User: A tyrosine on a helix of the target sits in the middle of this site, where two nanobody loops meet it. The target is the Tn5252 relaxase from Streptococcus.

Target sequence: MVVTKHFATHGKKYRRSLIKYILNPDKTDNLKLVSDFGMSNYLDFPSYEEMVEMYNINFTNNDKLYESRNDRQEKHQQTIHAHHLIQSFSPEDNLTPEEINHIGYETIMELTGGRFRFIVATHTDKNHTHNHILINAIDRN

Starting nanobody: QVQLQESGGGLVQPGGSLRLSCAASGTILSDNIMGWYRQAPGKERELVASIIDGDGTNYAESVEGRFTISRDNVKNTLYLQMNSLKPEDTAMYYCRDRDTDSWGQGTQVTVSS

Co-folded model of the target and the binder:
């Protein structure tokens, strides 16, 4: 049984802190339980800090492209910069953390149709193994 | 068992200030995403502010620039500094630990002339 929670993210510094939070090596089996889509990554075996910076740059570049295309629009009060989803899995499902990460990846690929960058980080430090998913988004309104 | 206990609410005039506190036990606040929520009569509970680590803060548009979320890792306590208070800030304010999905019982803030 999967329970999904969603939280909107309204700040670039908050988004960076969230990337750092979900990648925590102590919770992701030293970054082995992290998958992503749509990222420009040229690093072999990046460190925790390098992965955080790489993801943050990818999300920041997407923001800049959007802002450039919409420079004539009125300033909107609050921009959503990312969506944070939490998928919690029952221990009774008998899934490995690797299988749980893959389920998260496939779910978001299907949901987004490959149109958005995302990260899937699986945390194993609680009784319920769960995915933290961060999807880059730009408020179109 | 996680326990969150809010304090610091009260009656204040428009333009005044209050500082809310949320003392935590059974969890370490510095490791978790923490937030303040509020609920006015007849309305749904809404996010006011959240904090992840020292610099990662997120605010509702209606309070940005007036409210500041912070925490003291030594005291294991979350704070909300509320300045330039308005009557529309009147609500029950709740502390939340997002990692454990735990809530405090709330503290009332009333802004009235």

How do they fit together?

Reply: The structures and outcomes here all come from model predictions, so experiments could tell a different story. Numbering runs sequentially along each chain, without an antibody scheme.

That tyrosine is target Tyr14, met by binder Ser50, Ile52 and Asn58 from CDR2 and Arg98 from CDR3. Nearby, target Tyr21 contacts binder Ile33, Ile52 and Asp99, while target Lys5 forms a salt bridge with binder Asp101.

User: The first round makes the binder substitutions p.Ile51Val and p.Gly56Tyr in CDR2. What happens?

Reply: Ile51 only grazes target Tyr14, and the Gly56 backbone hydrogen-bonds to target Ser17. The pair is predicted to destabilize the complex greatly, so the starting design remains the current lead. No reliable pose emerges, and the two effects cannot be separated.

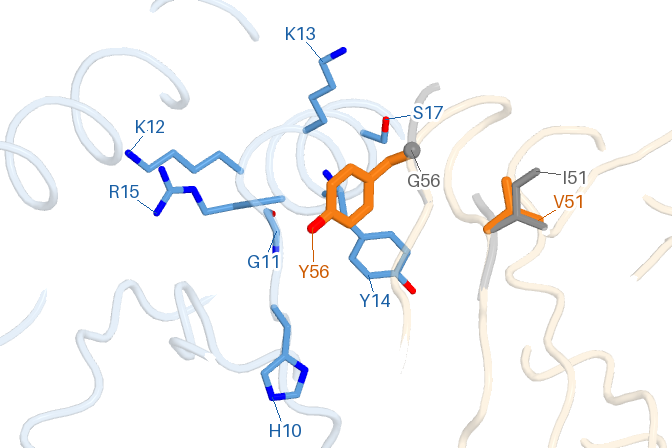
p.Ile51Val and p.Gly56Tyr are overlaid on the earlier pose near target Tyr14 and Ser17, with old side chains gray, new ones orange and target residues blue. Throughout, dashed lines are the polar contacts of just the one model drawn; the description keeps to bonds found in a majority of the models.

User: What about p.Arg98Tyr with p.Asp99Glu in CDR3?

Reply: Arg98 rests against target Phe7 and hydrogen-bonds to target Tyr14 and His84, while Asp99 hydrogen-bonds to target Tyr21. Together the substitutions are predicted to stabilize the complex, and both enter the current lead.

Tyr98 keeps only the Phe7 contact. Glu99 lies against target Tyr21 and hydrogen-bonds to it and to target His130 and His132. Binder Arg96 now meets Phe7 too, while binder Gly56 loses its bond. Glutamate's extra methylene plausibly brings the carboxylate within reach of the histidines, though neither substitution can take sole credit.

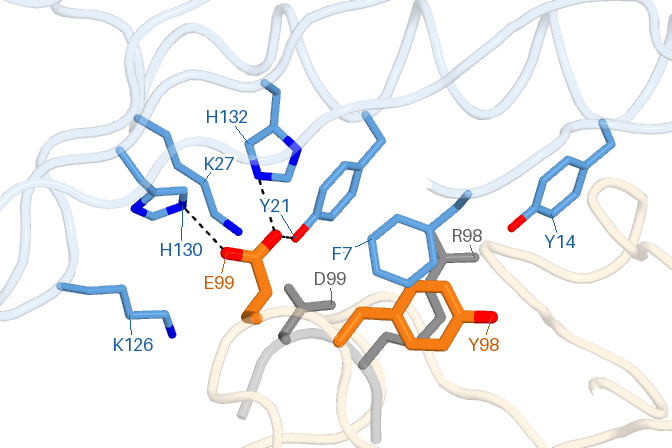
p.Arg98Tyr and p.Asp99Glu appear with target Phe7, Tyr21, His130 and His132.

User: And p.Gly56Tyr by itself?

Reply: Gly56 now just brushes target Tyr14 and Ser17. Tyrosine here is predicted to destabilize the complex severely. The binder has no dependable placement, perhaps because a ring cannot fit so near the helix or because the loop needs glycine's flexibility.

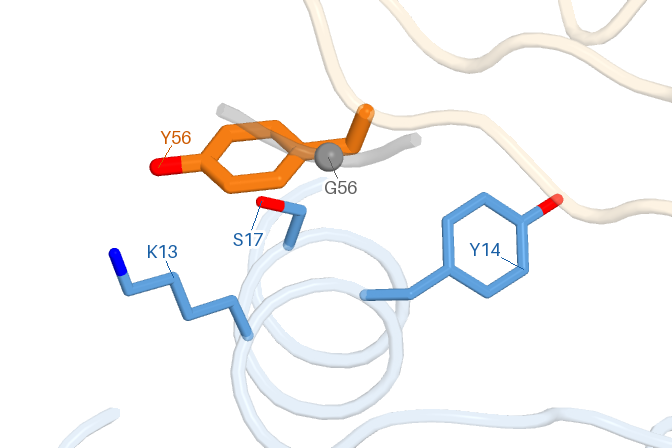
p.Gly56Tyr is shown beside target Lys13, Tyr14 and Ser17.

User: How does p.Glu99Phe fare?

Reply: Glu99 hydrogen-bonds to target Tyr21, His130 and His132. A large destabilization of the complex is predicted. Phenylalanine lies against Tyr21 and His132 but makes none of those bonds, suggesting that aromatic contact cannot replace the polar network.

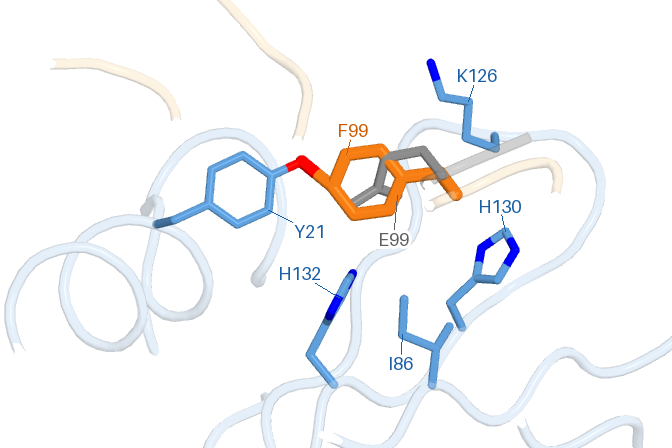
p.Glu99Phe is drawn among target Tyr21, His130 and His132.

User: What if p.Asp31Phe in CDR1 accompanies p.Glu99Tyr?

Reply: The Asp31 backbone hydrogen-bonds to target Tyr21 and Lys27, and Glu99 links Tyr21 with the two target histidines. This round is predicted to destabilize the complex sharply. There is no trustworthy pose to inspect. Losing the carboxylate is a likely cause, although the change at position 31 may contribute.

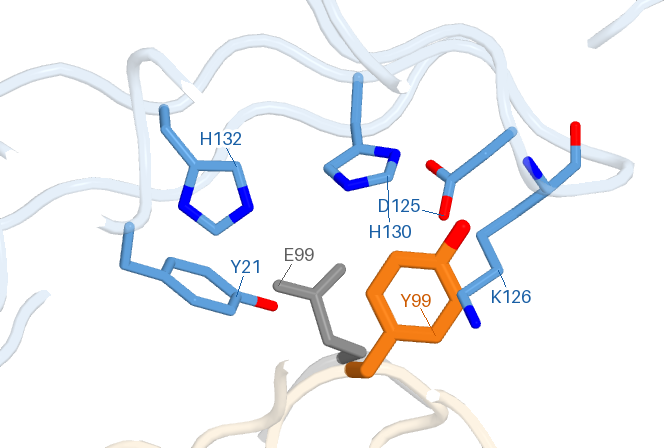
p.Glu99Tyr is overlaid on the earlier pose near target Tyr21, His130 and His132.

User: What does p.Ile52Leu do in CDR2?

Reply: Ile52 nestles among target Tyr14, Ser17, Leu18 and Tyr21, along one helix face. Leucine is predicted to destabilize the complex greatly. The binder's position becomes uncertain. Since the two side chains are isomers, shape probably matters: isoleucine branches at the beta carbon, and leucine one carbon farther out.

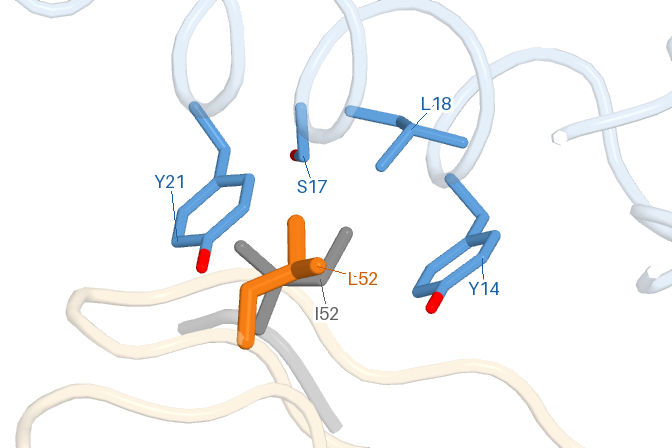
p.Ile52Leu faces target Tyr14, Ser17, Leu18 and Tyr21.

User: And p.Ile52Val with p.Gly54Glu in the same loop?

Reply: Ile52 has those four helix contacts, while Gly54 has no lasting contact with the target. The combination is predicted to stabilize the complex and becomes the current lead.

Val52 keeps all four contacts, and Glu54 finds no steady partner. Binder Asp53 gains a salt bridge to target Lys20, binder Ser50 settles against target Tyr14, and binder Gly56 regains its bond to target Ser17. Binder Arg96 is no longer near the like charge of target Lys5, although binder Asn58 loses a bond to the target His10 backbone. Valine may fit because it preserves beta branching, but its effect is not isolated.

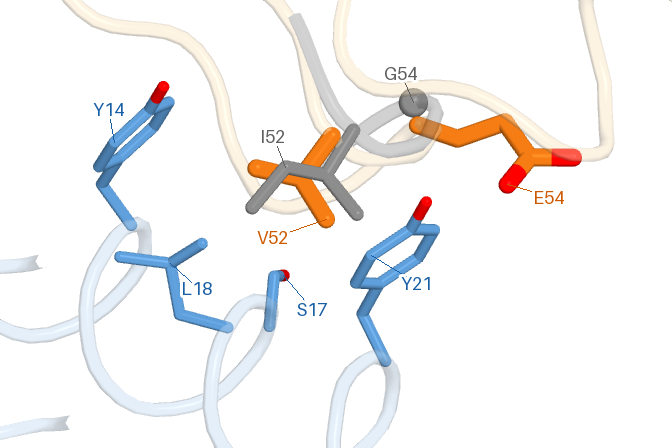
p.Ile52Val and p.Gly54Glu appear with target Tyr14, Ser17, Leu18 and Tyr21.

User: What comes of p.Ile33Val plus p.Asn58Pro?

Reply: Ile33 in CDR1 touches target Leu18 and Tyr21, and Asn58 in CDR2 touches target His10 and Tyr14. These substitutions are predicted to destabilize the complex heavily. No convincing arrangement results. Reduced hydrophobic contact, proline's backbone constraint or both could be responsible.

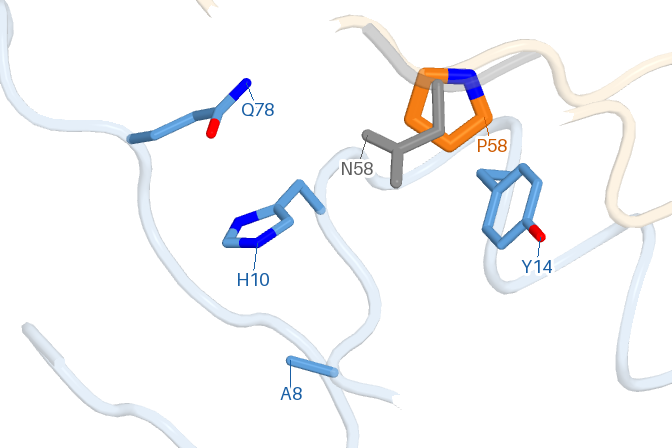
p.Asn58Pro is overlaid on the earlier pose near target His10 and Tyr14.

User: How about p.Ser50Met?

Reply: Ser50 sits against target Tyr14 and hydrogen-bonds to it. With methionine, the prediction is a far less stable complex. No pose is well supported, possibly because the longer side chain crowds the tyrosine while giving up serine's hydroxyl.

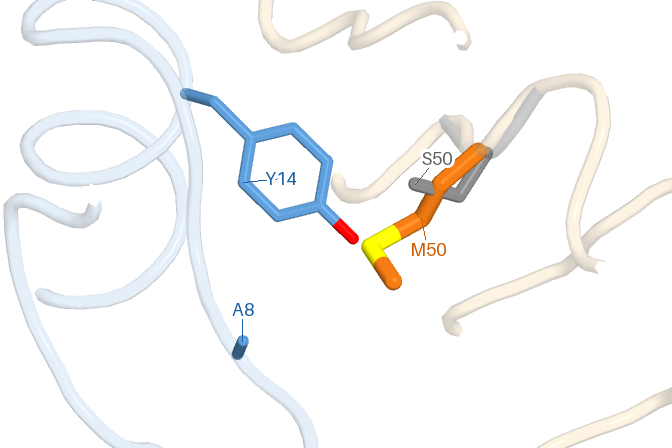
p.Ser50Met is overlaid on the earlier pose beside target Ala8 and Tyr14.

User: What follows from p.Asp53Phe in CDR2?

Reply: Asp53 hydrogen-bonds to target Ser17 and forms a salt bridge with target Lys20. The substitution is predicted to destabilize the complex, though less severely than the earlier setbacks.

Phe53 lies against target Ser17, Lys20 and Tyr21. Binder Asp55 gains a salt bridge to target Lys13, and binder Asn58 bonds to the target Ala8 backbone. However, the backbone bonds from binder Asp31 to target Lys27 and from binder Gly56 to target Ser17 disappear. The new contacts apparently fail to repay the lost polar ones.

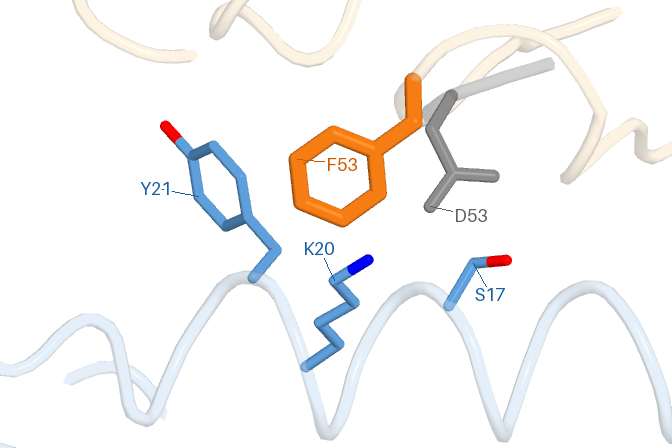
p.Asp53Phe is shown with target Ser17, Lys20 and Tyr21.

User: And p.Asn58Val together with p.Tyr98Glu?

Reply: Asn58 contacts target His10 and Tyr14, and Tyr98 leans on target Phe7. The pair is predicted to destabilize the complex strongly.

Both new residues keep those partners, and binder Asn32 gains a hydrogen bond to target Lys126. Yet binder Ser50 no longer presses against Tyr14, nor binder Arg96 against Phe7. Looser packing around these target rings may explain the result, with either substitution possibly responsible.

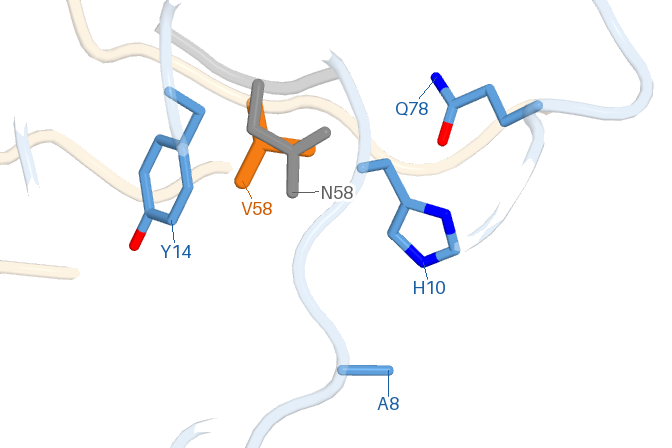
p.Asn58Val is drawn near target Ala8, His10, Tyr14 and Gln78.

User: What does p.Asn58Pro do alone?

Reply: Asn58 again starts against target His10 and Tyr14. Proline alone is predicted to destabilize the complex greatly. It retains only Tyr14, and binder Ser50 loses its packing against that ring. Proline lacks both a backbone NH and a side-chain amide, which may disturb this stretch of CDR2.

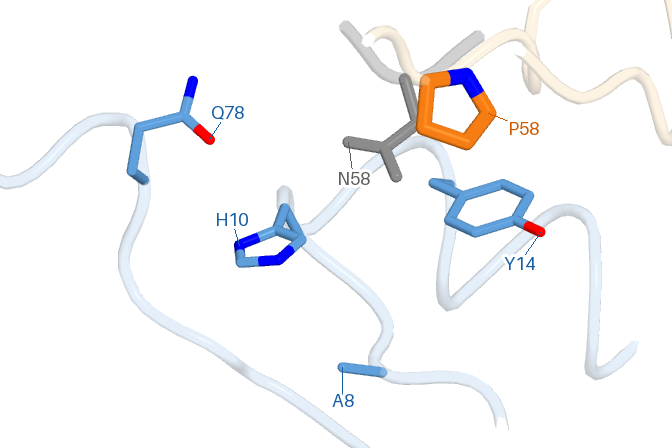
p.Asn58Pro appears with target Ala8, His10, Tyr14 and Gln78.

User: And next door, p.Tyr59Phe?

Reply: Tyr59 hydrogen-bonds through its backbone to target Gln78. The substitution is predicted to leave the stability of the complex about unchanged, and it is not carried forward. Phe59 has no persistent target contact, so neither that bond nor the hydroxyl seems essential.

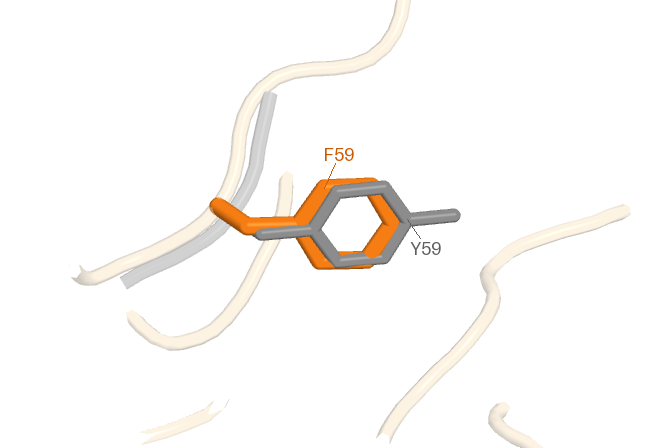
p.Tyr59Phe is shown with no target residue near enough to draw.

User: What happens with p.Gly56Arg and p.Asn58Asp?

Reply: The Gly56 backbone bonds to target Ser17, while Asn58 rests on target His10 and Tyr14. Changing both is predicted to destabilize the complex severely. The binder cannot be placed reliably. Bulk at position 56 is a plausible cause, as with tyrosine, but the new charge at 58 could also matter.

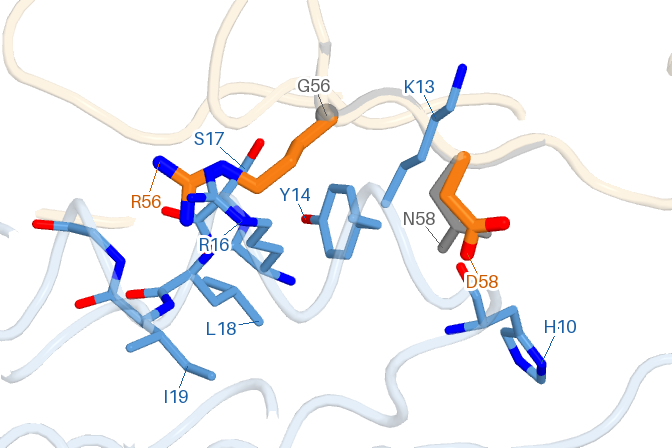
p.Gly56Arg and p.Asn58Asp are overlaid on the earlier pose near target His10, Tyr14 and Ser17.

User: How do p.Ile33Met and p.Glu99His fare?

Reply: Ile33 touches target Leu18 and Tyr21. Glu99 bonds to target Tyr21, His130 and His132, close to the like charge of target Asp125. The predicted effect is a large destabilization of the complex. With no credible pose the cause is uncertain, but any relief of repulsion seems outweighed by losing glutamate's bonds, isoleucine's shape or both.

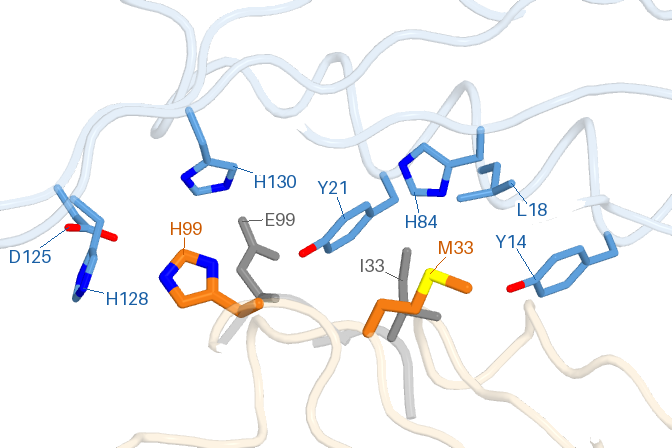
p.Ile33Met and p.Glu99His appear with target Leu18, Tyr21, Asp125 and His130.

User: What about p.Asn58Gln?

Reply: Asn58 lies against target His10 and Tyr14. Glutamine is predicted to stabilize the complex and joins the current lead. It keeps the Tyr14 contact and hydrogen-bonds to the His10 backbone, although binder Asp53 loses its salt bridge to target Lys20. The extra methylene probably lets the amide reach that backbone more comfortably.

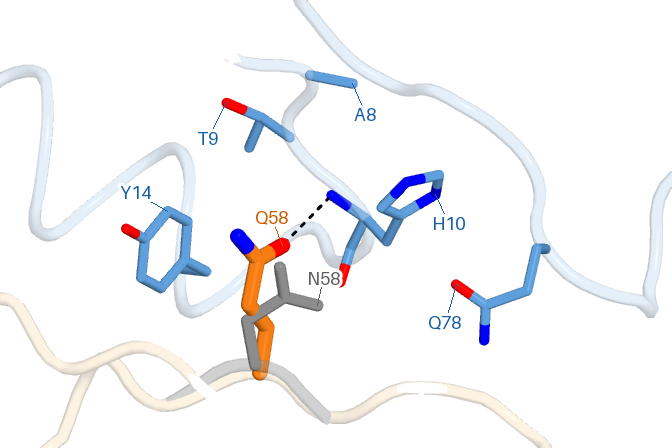
p.Asn58Gln is drawn with target Ala8, Thr9, His10, Tyr14 and Gln78.

User: Which design is best overall?

Reply: It carries p.Ile52Val, p.Gly54Glu, p.Asn58Gln, p.Arg98Tyr and p.Asp99Glu. It is predicted to form a far more stable complex than the starting nanobody, with a confidently modelled interface.

Its sequence: QVQLQESGGGLVQPGGSLRLSCAASGTILSDNIMGWYRQAPGKERELVASIVDEDGTQYAESVEGRFTISRDNVKNTLYLQMNSLKPEDTAMYYCRDYETDSWGQGTQVTVSS

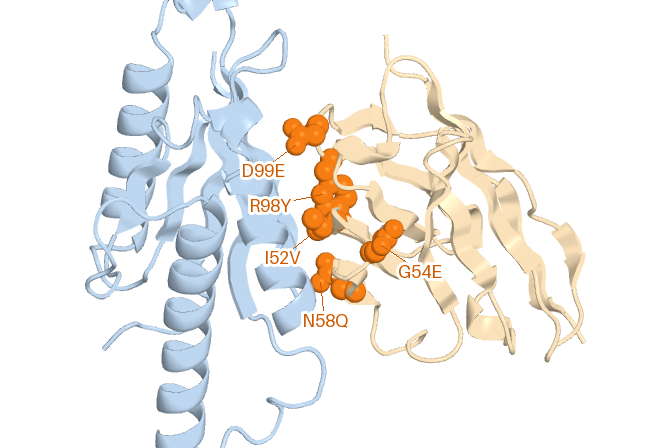
The whole final complex shows the target in pale blue and the binder in pale orange, with side chains that differ from the start as orange spheres.

User: So what does this target want from a binder?

Reply: The predictions favor a close fit against the target helix bearing Tyr14, Ser17, Leu18 and Tyr21. On the binder, that means a small hydroxyl side chain at 50, a beta-branched residue at 52, aspartate at 53, glycine at 56 and glutamine at 58, reaching the target His10 backbone. Binder Ile33 covers target Tyr21, though its importance is never tested alone.

In CDR3, they favor glutamate at 99, linking target Tyr21, His130 and His132. It comes paired with binder Tyr98 against target Phe7, while the unchanged binder Asp101 holds its salt bridge to target Lys5. Binder position 59 tolerates losing its hydroxyl.

They disfavor bulk at binder positions 50 and 56, leucine at 52, proline at 58, and aromatic rings in place of the carboxylates at 53 and 99.